# Editing a minibinder against EthR

The binder covers a mostly helical surface of EthR, an HTH-type transcriptional regulator from Ruegeria. This surface combines a patch of aromatic and aliphatic side chains with acidic and basic residues along the target's N-terminal helix.

Target sequence: MADVADDKRQQAILDSAFRAFATYGFRKTSMDDIAQGAGMSRPAVYLHFKNKEAIVTKLTELYYAAKSVAVAAALTKPGSVSDVFKGAVQAQTEGMATILASPHGLEMLDTTKSMSSEIISRGEAELARLYAEWLSREDQAGRVRLQAEADETAKTITATLKGLKASAIGAEEYETRVAQFAALVGAGLEVR

The starting design is a 63-residue minibinder that lays two helices against this surface.

Starting sequence: MLSASVYARLFNYMILKFGLERILEKLKNSGGDNKEVIEEIEAIIEEIDEIMEELIEEDKREQ

Predicted complex (target, then binder):
């Protein structure tokens, strides 16, 4: 009970910071700006986060936690290999177009890369593990055709999706490339 | 500390709310008469805030 108010305050800080970073950029956003957007005093924000770098780190952790949960759920759904794979890619990439459409979305993504490399490495490894387990299961069942080991195929999948995020000029291009990728790989995995 | 599944849901709601807020800002700055659409989006954002608060409360009760 006592921790509920703290969790709500932490969430308000995260909401304010995400909005400010995506709209105005990491460099131009101060802890005072974040506090104002959260409806909190500056000292109250510092009780939760020592600086805006710590906030970026937390946002990065939450991003990968959310994507791992969504991808794991998508990979358990019934359907053809192609449809399940497309659903997992959709789950992993949901929300990224909104970030890329924002005025400073690319700066925010570049900032997470520079500040959160260990968290990103672990998050990408967990995503790859989820795809690898699914691929191994479907291969054993005779439903996928693999040209490489399941874990190497999974690493290719996650590396490509990460690369599409990093190389996109804007939200529309990103969505187009993700859809093309999902369709090509999904079709290539099916046994006919 | 919140469960991983609740953190995931809160993060997704945060992104959705941000997208709606951007649409709202564009509508308010367009100079057109968008009052009814603005009010509807504001109501949706308020409902998302309530859902997020309920998620936090429910997770704590189950721990």
């Amino acid at each position: 009970m006592a921790d509920v108010a703290d969790d709500k305050r932490q969430q308000a800080i995260l909401d304010s910071a995400f909005r400010a970073f995506a709209t105005y950029g990491f460099r131009k956003t101060s802890m005072d700006d974040i506090a104002q957007g959260a409806g909190m005093s500056r000292p109250a924000v510092y009780l939760h986060f020592k600086n805006k770098e710590a906030i970026v780190t937390k946002l990065t952790e939450l991003y990968y936690a959310a994507k791992s949960v969504a991808v794991a759920a998508a990979l358990t759904k019934p359907g053809s290999v192609s449809d399940v794979f497309k659903g997992a890619v959709q789950a992993q990439t949901e929300g990224m177009a909104t970030i890329l459409a924002s005025p400073h979305g690319l700066e925010m993504l570049d900032t997470t890369k520079s500040m959160s490399s260990e968290i990103i490495s672990r998050g990408e490894a967990e995503l790859a593990r989820l795809y690898a387990e699914w691929l191994s299961r479907e291969d054993q069942a005779g439903r996928v055709r693999l040209q490489a080991e399941a874990d190497e195929t999974a690493k290719t999948i996650t590396a490509t999706l990460k690369g599409l995020k990093a190389s996109a000029i804007g939200a529309e291009e990103y969505e187009t490339r993700v859809a093309q990728f999902a369709a090509l790989v999904g079709a290539g995995l099916e046994v006919r | 500390m919140l469960s991983a599944s609740v953190y995931a849901r809160l993060f997704n709601y945060m992104i959705l709310k941000f997208g709606l807020e951007r649409i709202l800002e564009k509508l308010k700055n367009s100079g057109g008469d968008n009052k009814e659409v603005i009010e509807e989006i504001e109501a949706i954002i308020e409902e998302i805030d309530e859902i997020m608060e309920e998620l936090i409360e429910e997770d704590k009760r189950e721990q």

All structures and binding outcomes here are computed predictions, not measurements. Each candidate is made from, and compared with, the best design so far, called the reference. Its edits carry forward only if it becomes the new reference.

1. F18V/K60R is evaluated for its effect on binding, and the prediction is neutral. The binder's Phe18 lies against target Phe18, Arg19, Ala22, Thr98 and Ser102, whereas the smaller valine reaches only Phe18 and Arg19. Binder Arg60 keeps the lysine's salt bridge to target Asp7 and adds one to Asp3. The loss and gain may offset each other, or both may matter little.

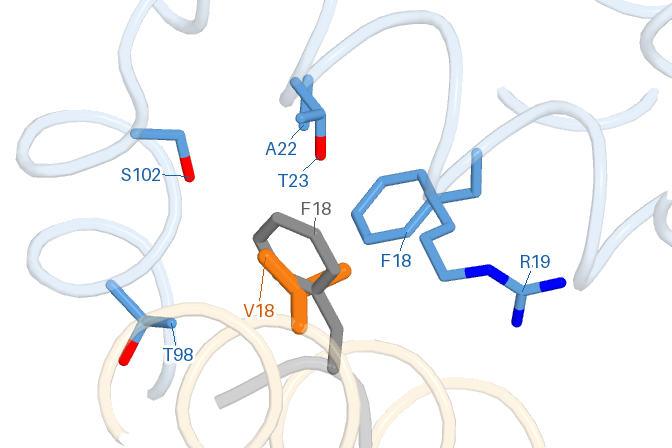
F18V is shown with the old side chain in gray, the new one in orange, and target Phe18, Arg19, Ala22, Thr98 and Ser102 in blue. Throughout, dashed lines are the polar contacts of just the one model drawn; the text follows the consensus of the predictions, so the two can differ.

2. One would expect the F11H/I15R candidate to bind far more weakly than the reference. Binder Phe11 ordinarily rests on target Leu62, Tyr63 and Ala66, and binder Ile15 on target Phe18, Gly95 and Ile99. The candidate cannot be placed reliably, plausibly because polar and charged side chains are costly to bury against this hydrophobic patch.

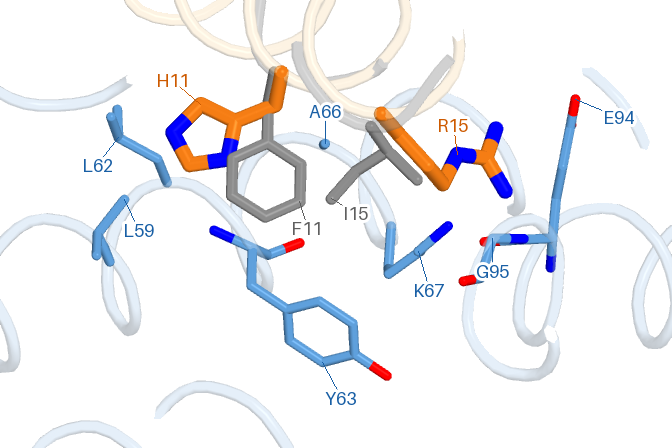
F11H/I15R is laid onto the reference pose near target Leu62, Tyr63, Ala66 and Gly95.

3. F11H alone is predicted to render the binder far less potent at binding the target. Again no dependable bound arrangement emerges, so this edit is damaging even without I15R. Histidine keeps a flat ring but is smaller and more polar, suggesting that the surface around target Leu62 and Tyr63 needs a hydrophobic partner.

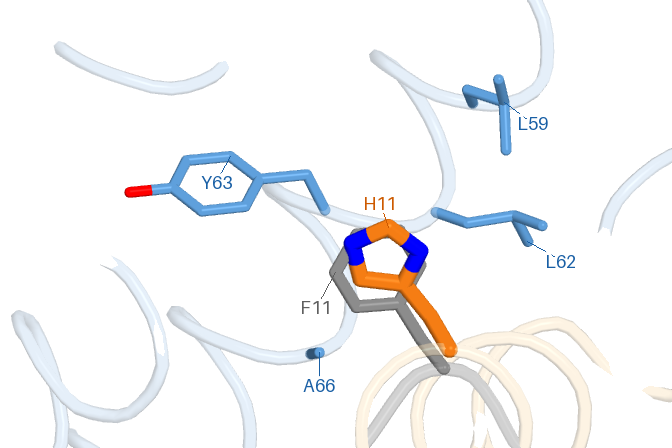
F11H is shown with target Leu59, Leu62, Tyr63 and Ala66.

4. For K17W/E21Y, the computed effect on binding is strongly unfavorable. In the reference, binder Lys17 pairs with target Asp15, and binder Glu21 with target Arg19. Bulky, neutral aromatics cannot form these salt bridges, which may explain the result, although the candidate's position is too uncertain to reveal new contacts.

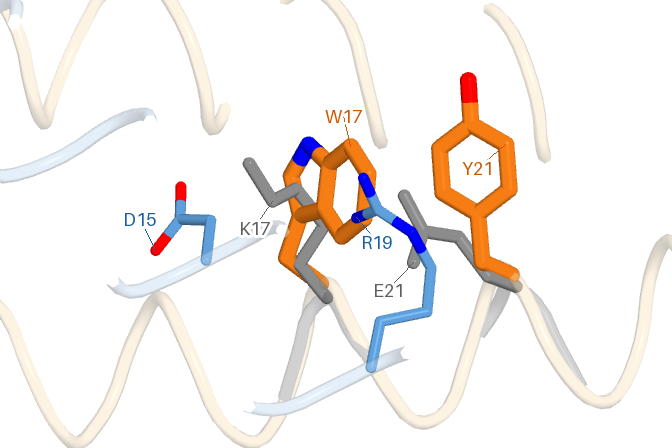
K17W/E21Y is laid onto the reference pose beside target Asp15 and Arg19.

5. G19H/M52K is expected to bind more tightly, and this candidate becomes the reference. Binder His19 settles against target Thr98, which the glycine hardly reaches. Binder Lys52 trades the methionine's contact with target Gln11 for a salt bridge to Asp15, perhaps also easing repulsion between that aspartate and the binder's Asp49. Either edit, or both, could supply the gain.

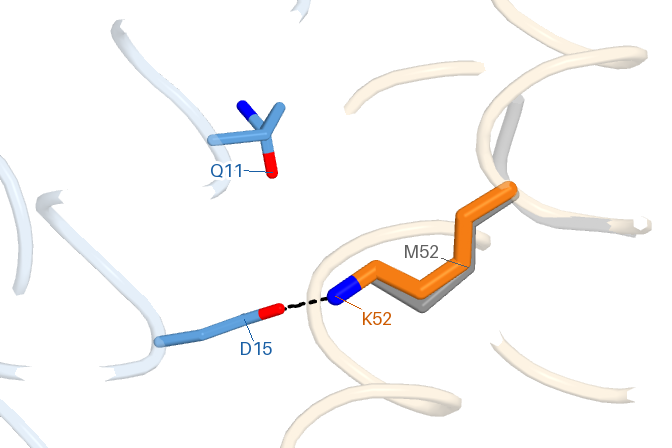
M52K is shown with target Gln11 and Asp15.

6. Y7E is predicted to make the binder more potent at binding, and it carries forward. Like the tyrosine, binder Glu7 leans on target Leu62, but it also forms a salt bridge with target Lys58. This lone edit earns the credit, probably because it adds a complementary charge at the edge of the hydrophobic patch while preserving contact.

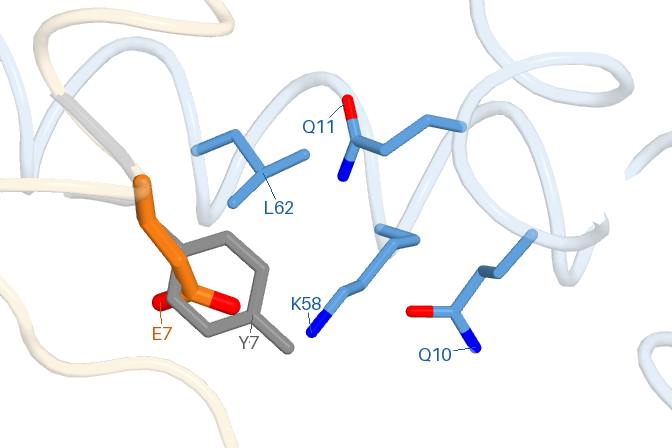
Y7E is shown with target Gln10, Gln11, Lys58 and Leu62.

7. M1F/E57M is assessed next, and the predicted effect is neutral. The binder's first residue only grazes the target in either form. Binder Met57 gives up the glutamate's packing and salt bridge with target Lys8, while binder Asp49 no longer sits near target Asp15. The bridge may be dispensable, or reduced repulsion may mask its loss.

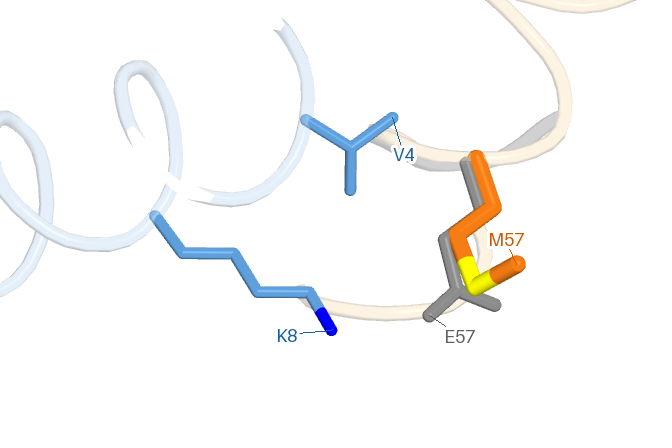
E57M is shown with target Val4 and Lys8.

8. One would expect F11L/I56L to bind more weakly than the reference. Binder Leu11 still meets target Leu62, Tyr63 and Ala66, though perhaps less fully than a phenyl ring. Binder Leu56 loses the isoleucine's contact with target Val4, and the bridge from binder Lys60 to target Asp7 disappears. Both edits conserve hydrophobicity, so shape seems to matter at one or both positions.

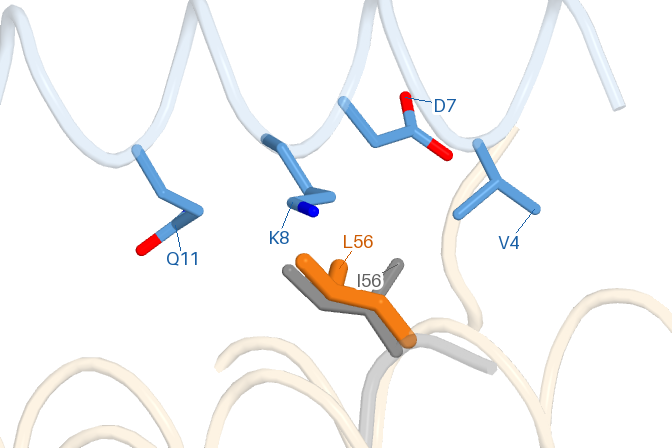
I56L is shown with target Val4, Asp7, Lys8 and Gln11.

9. E7P/H19N leaves the binder far less potent in predicted binding. Binder Pro7 loses the bridge to target Lys58 and most of the contact with Leu62. Proline also lacks a backbone amide hydrogen and may disturb the helix. Binder Asn19 stays against target Thr98, but without the hydrogen bond that His19 makes there in the current reference.

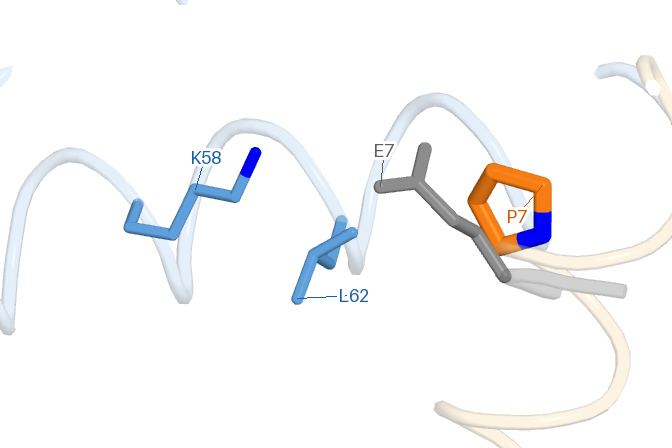
E7P is shown with target Lys58 and Leu62.

10. When L10S/K60I is evaluated, the prediction for binding is unfavorable. Binder Ser10 replaces the leucine's packing against target Gln11 with a hydrogen bond. Binder Ile60 touches target Val4 and Asp7 but cannot keep the lysine's salt bridge. A hydrogen bond that competes with water may be poor compensation for these losses.

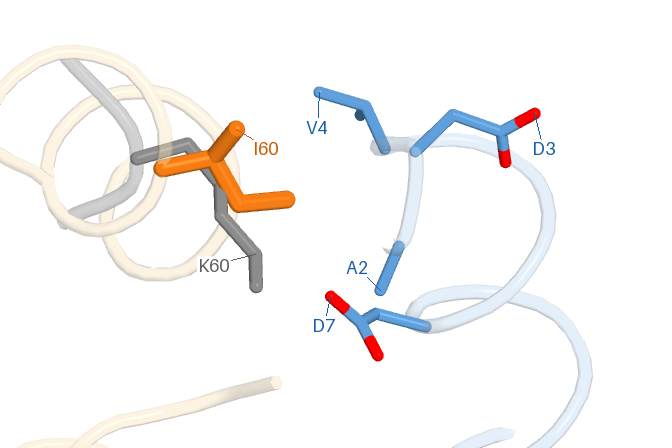
K60I is shown with target Ala2, Asp3, Val4 and Asp7.

11. The R22I candidate is expected to bind about as tightly as the reference. Binder Arg22 donates a hydrogen bond to the backbone of target Ala101 and lies against Ser102 and Pro103 in the adjoining loop. Isoleucine retains only the Ser102 contact, suggesting that the arginine's other interactions contribute little.

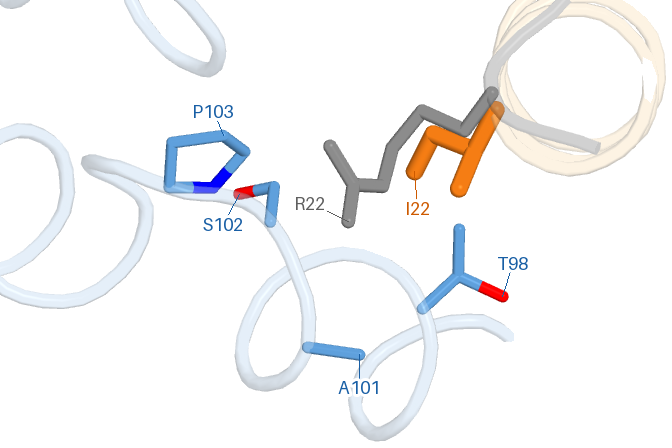
R22I is shown with target Thr98, Ala101, Ser102 and Pro103.

12. A8F/I56E is predicted to render the binder much less potent at binding. Binder Phe8 adds target Ala65 to the alanine's contacts with Ala66 and Val69, but may crowd a close fit. Binder Glu56 keeps target Lys8 while losing Val4 and Asp7, and neighboring binder Glu57 loses its bridge to that lysine. The effects of added bulk and added charge cannot be separated here.

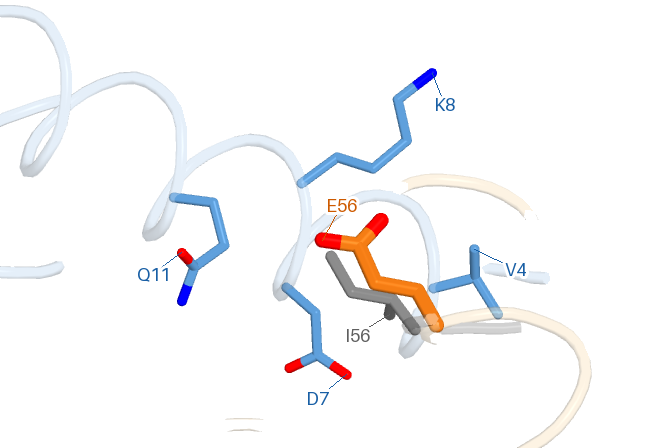
I56E is shown with target Val4, Asp7, Lys8 and Gln11.

13. For E21Q/E53D, the computed call is favorable, and both edits enter the reference. Binder Gln21 rests against target Arg19, while binder Glu25 takes over the salt bridge that Glu21 made. Binder Asp53 contacts target Lys8 as its predecessor does. The rearrangement around the arginine is a plausible cause, though neither edit is tested alone.

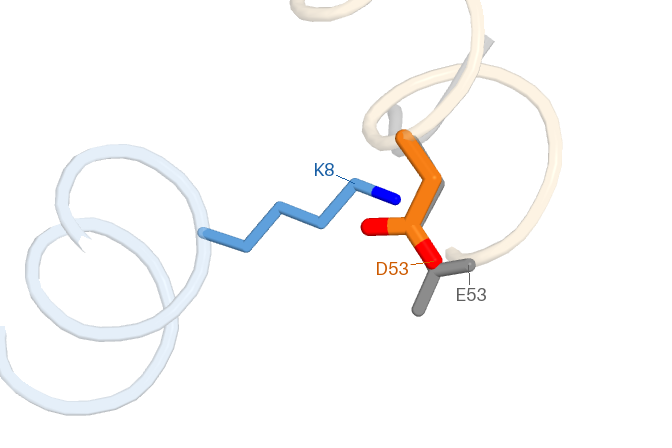
E53D is shown with target Lys8.

14. One would expect E7Q/R22E to bind roughly as tightly as the reference. Binder Gln7 keeps target Leu62 but loses the Lys58 bridge, and binder Glu22 drops the hydrogen bond to target Ala101 and only skims the loop. The contacts do not explain this tolerance, which cautions against attributing the earlier Y7E gain to charge alone.

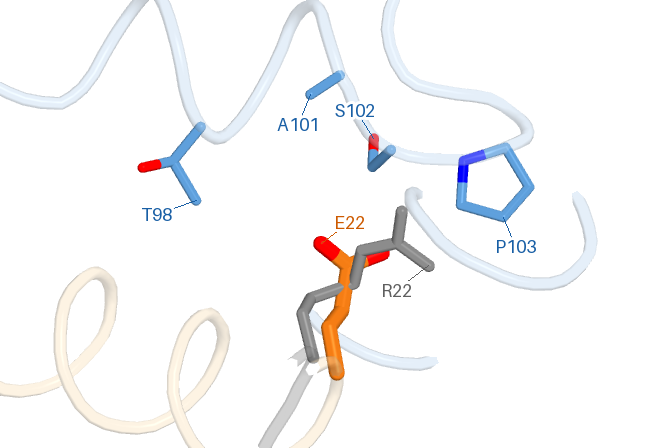
R22E is shown with target Thr98, Ala101, Ser102 and Pro103.

15. Q21E/I56L is modelled as making the binder less potent at binding. Binder Glu21 reclaims target Arg19 at the expense of the bridge from binder Glu25. As in candidate 8, binder Leu56 misses target Val4, and binder Lys60 loses its bridge to target Asp7. The repetition suggests that isoleucine's branching fits better, although a second edit is present both times.

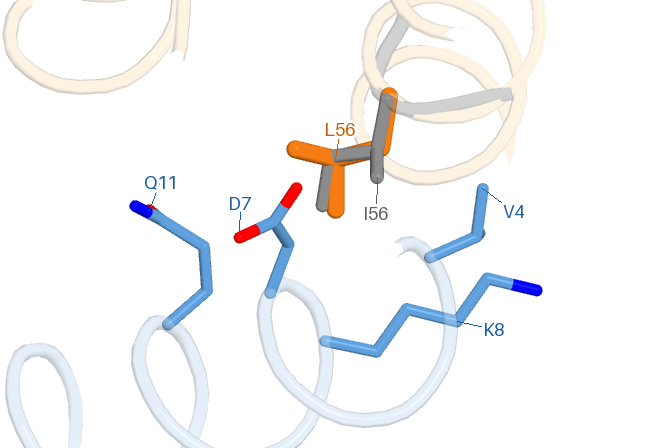
I56L is shown beside target Val4, Asp7, Lys8 and Gln11.

16. L2F/K17E is evaluated, and the predicted effect on binding is strongly unfavorable. Binder Phe2 touches target Asp7 just as the leucine does. Binder Glu17, however, puts a negative charge beside target Asp15, where the lysine forms a salt bridge. Turning attraction into repulsion is the likelier cause.

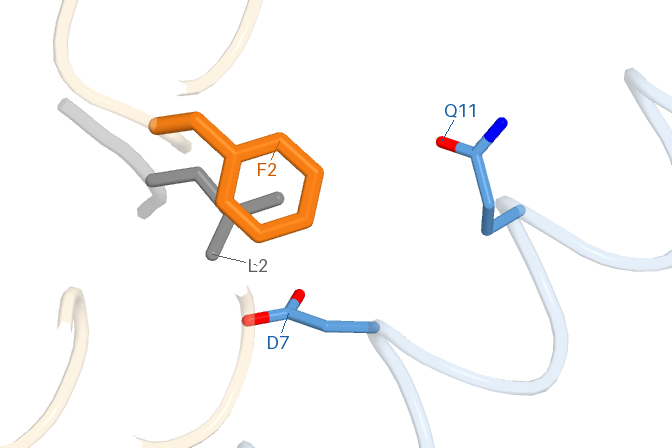
L2F is shown with target Asp7 and Gln11.

17. The I15K/K17R candidate is expected to bind far more weakly than the reference, and it yields no trustworthy placement. Binder Arg17 conserves the positive charge facing target Asp15, whereas binder Lys15 introduces a charge where isoleucine meets target Phe18. Chemistry points to I15K, echoing candidate 2, but neither candidate isolates that position.

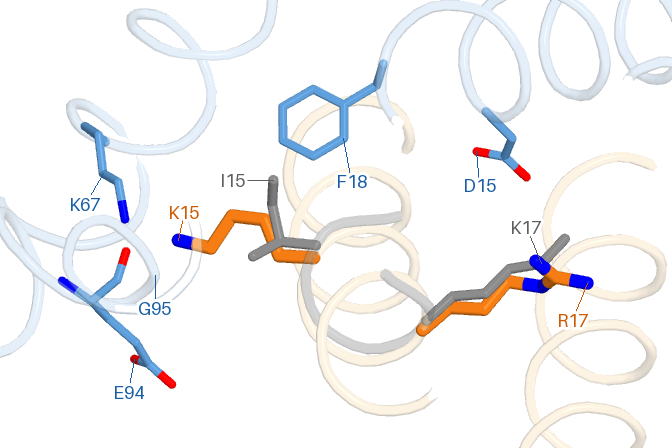
I15K/K17R is laid onto the reference pose near target Asp15, Phe18, Glu94 and Gly95.

The best design overall is candidate 13, which carries Y7E/G19H/E21Q/M52K/E53D. It is predicted to bind far better than the starting design, and its interface is modelled with confidence.

Final sequence: MLSASVEARLFNYMILKFHLQRILEKLKNSGGDNKEVIEEIEAIIEEIDEIKDELIEEDKREQ

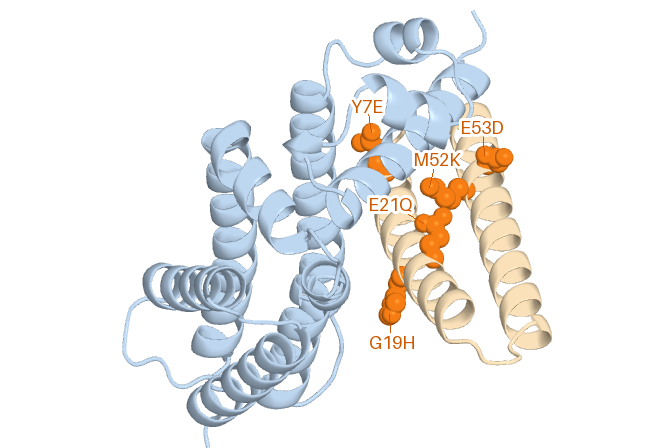
The final complex is shown with the target in pale blue, the binder in pale orange, and side chains that differ from the start as orange spheres.

The predictions favor a hydrophobic center on the binder's first helix. The clearest case is Phe11, against target Leu62, Tyr63 and Ala66. Around it, the binder keeps a small Ala8 and nonpolar Leu10, Met14 and Ile15. On the second helix, Ile56 appears to suit target Val4, Asp7 and Lys8.

Around these contacts, the predictions favor complementary polar side chains on the binder: Lys17 and Lys52 toward target Asp15, Lys60 toward target Asp7, Glu7 toward target Lys58, Gln21 with Glu25 at target Arg19, and His19 at target Thr98. Binder positions 1, 18, 22 and 57 appear more forgiving. The changes to avoid, mostly inferred from paired edits, are polarity at binder positions 11 and 15, loss of the positive charge at 17, proline in the first helix, and leucine or glutamate at 56.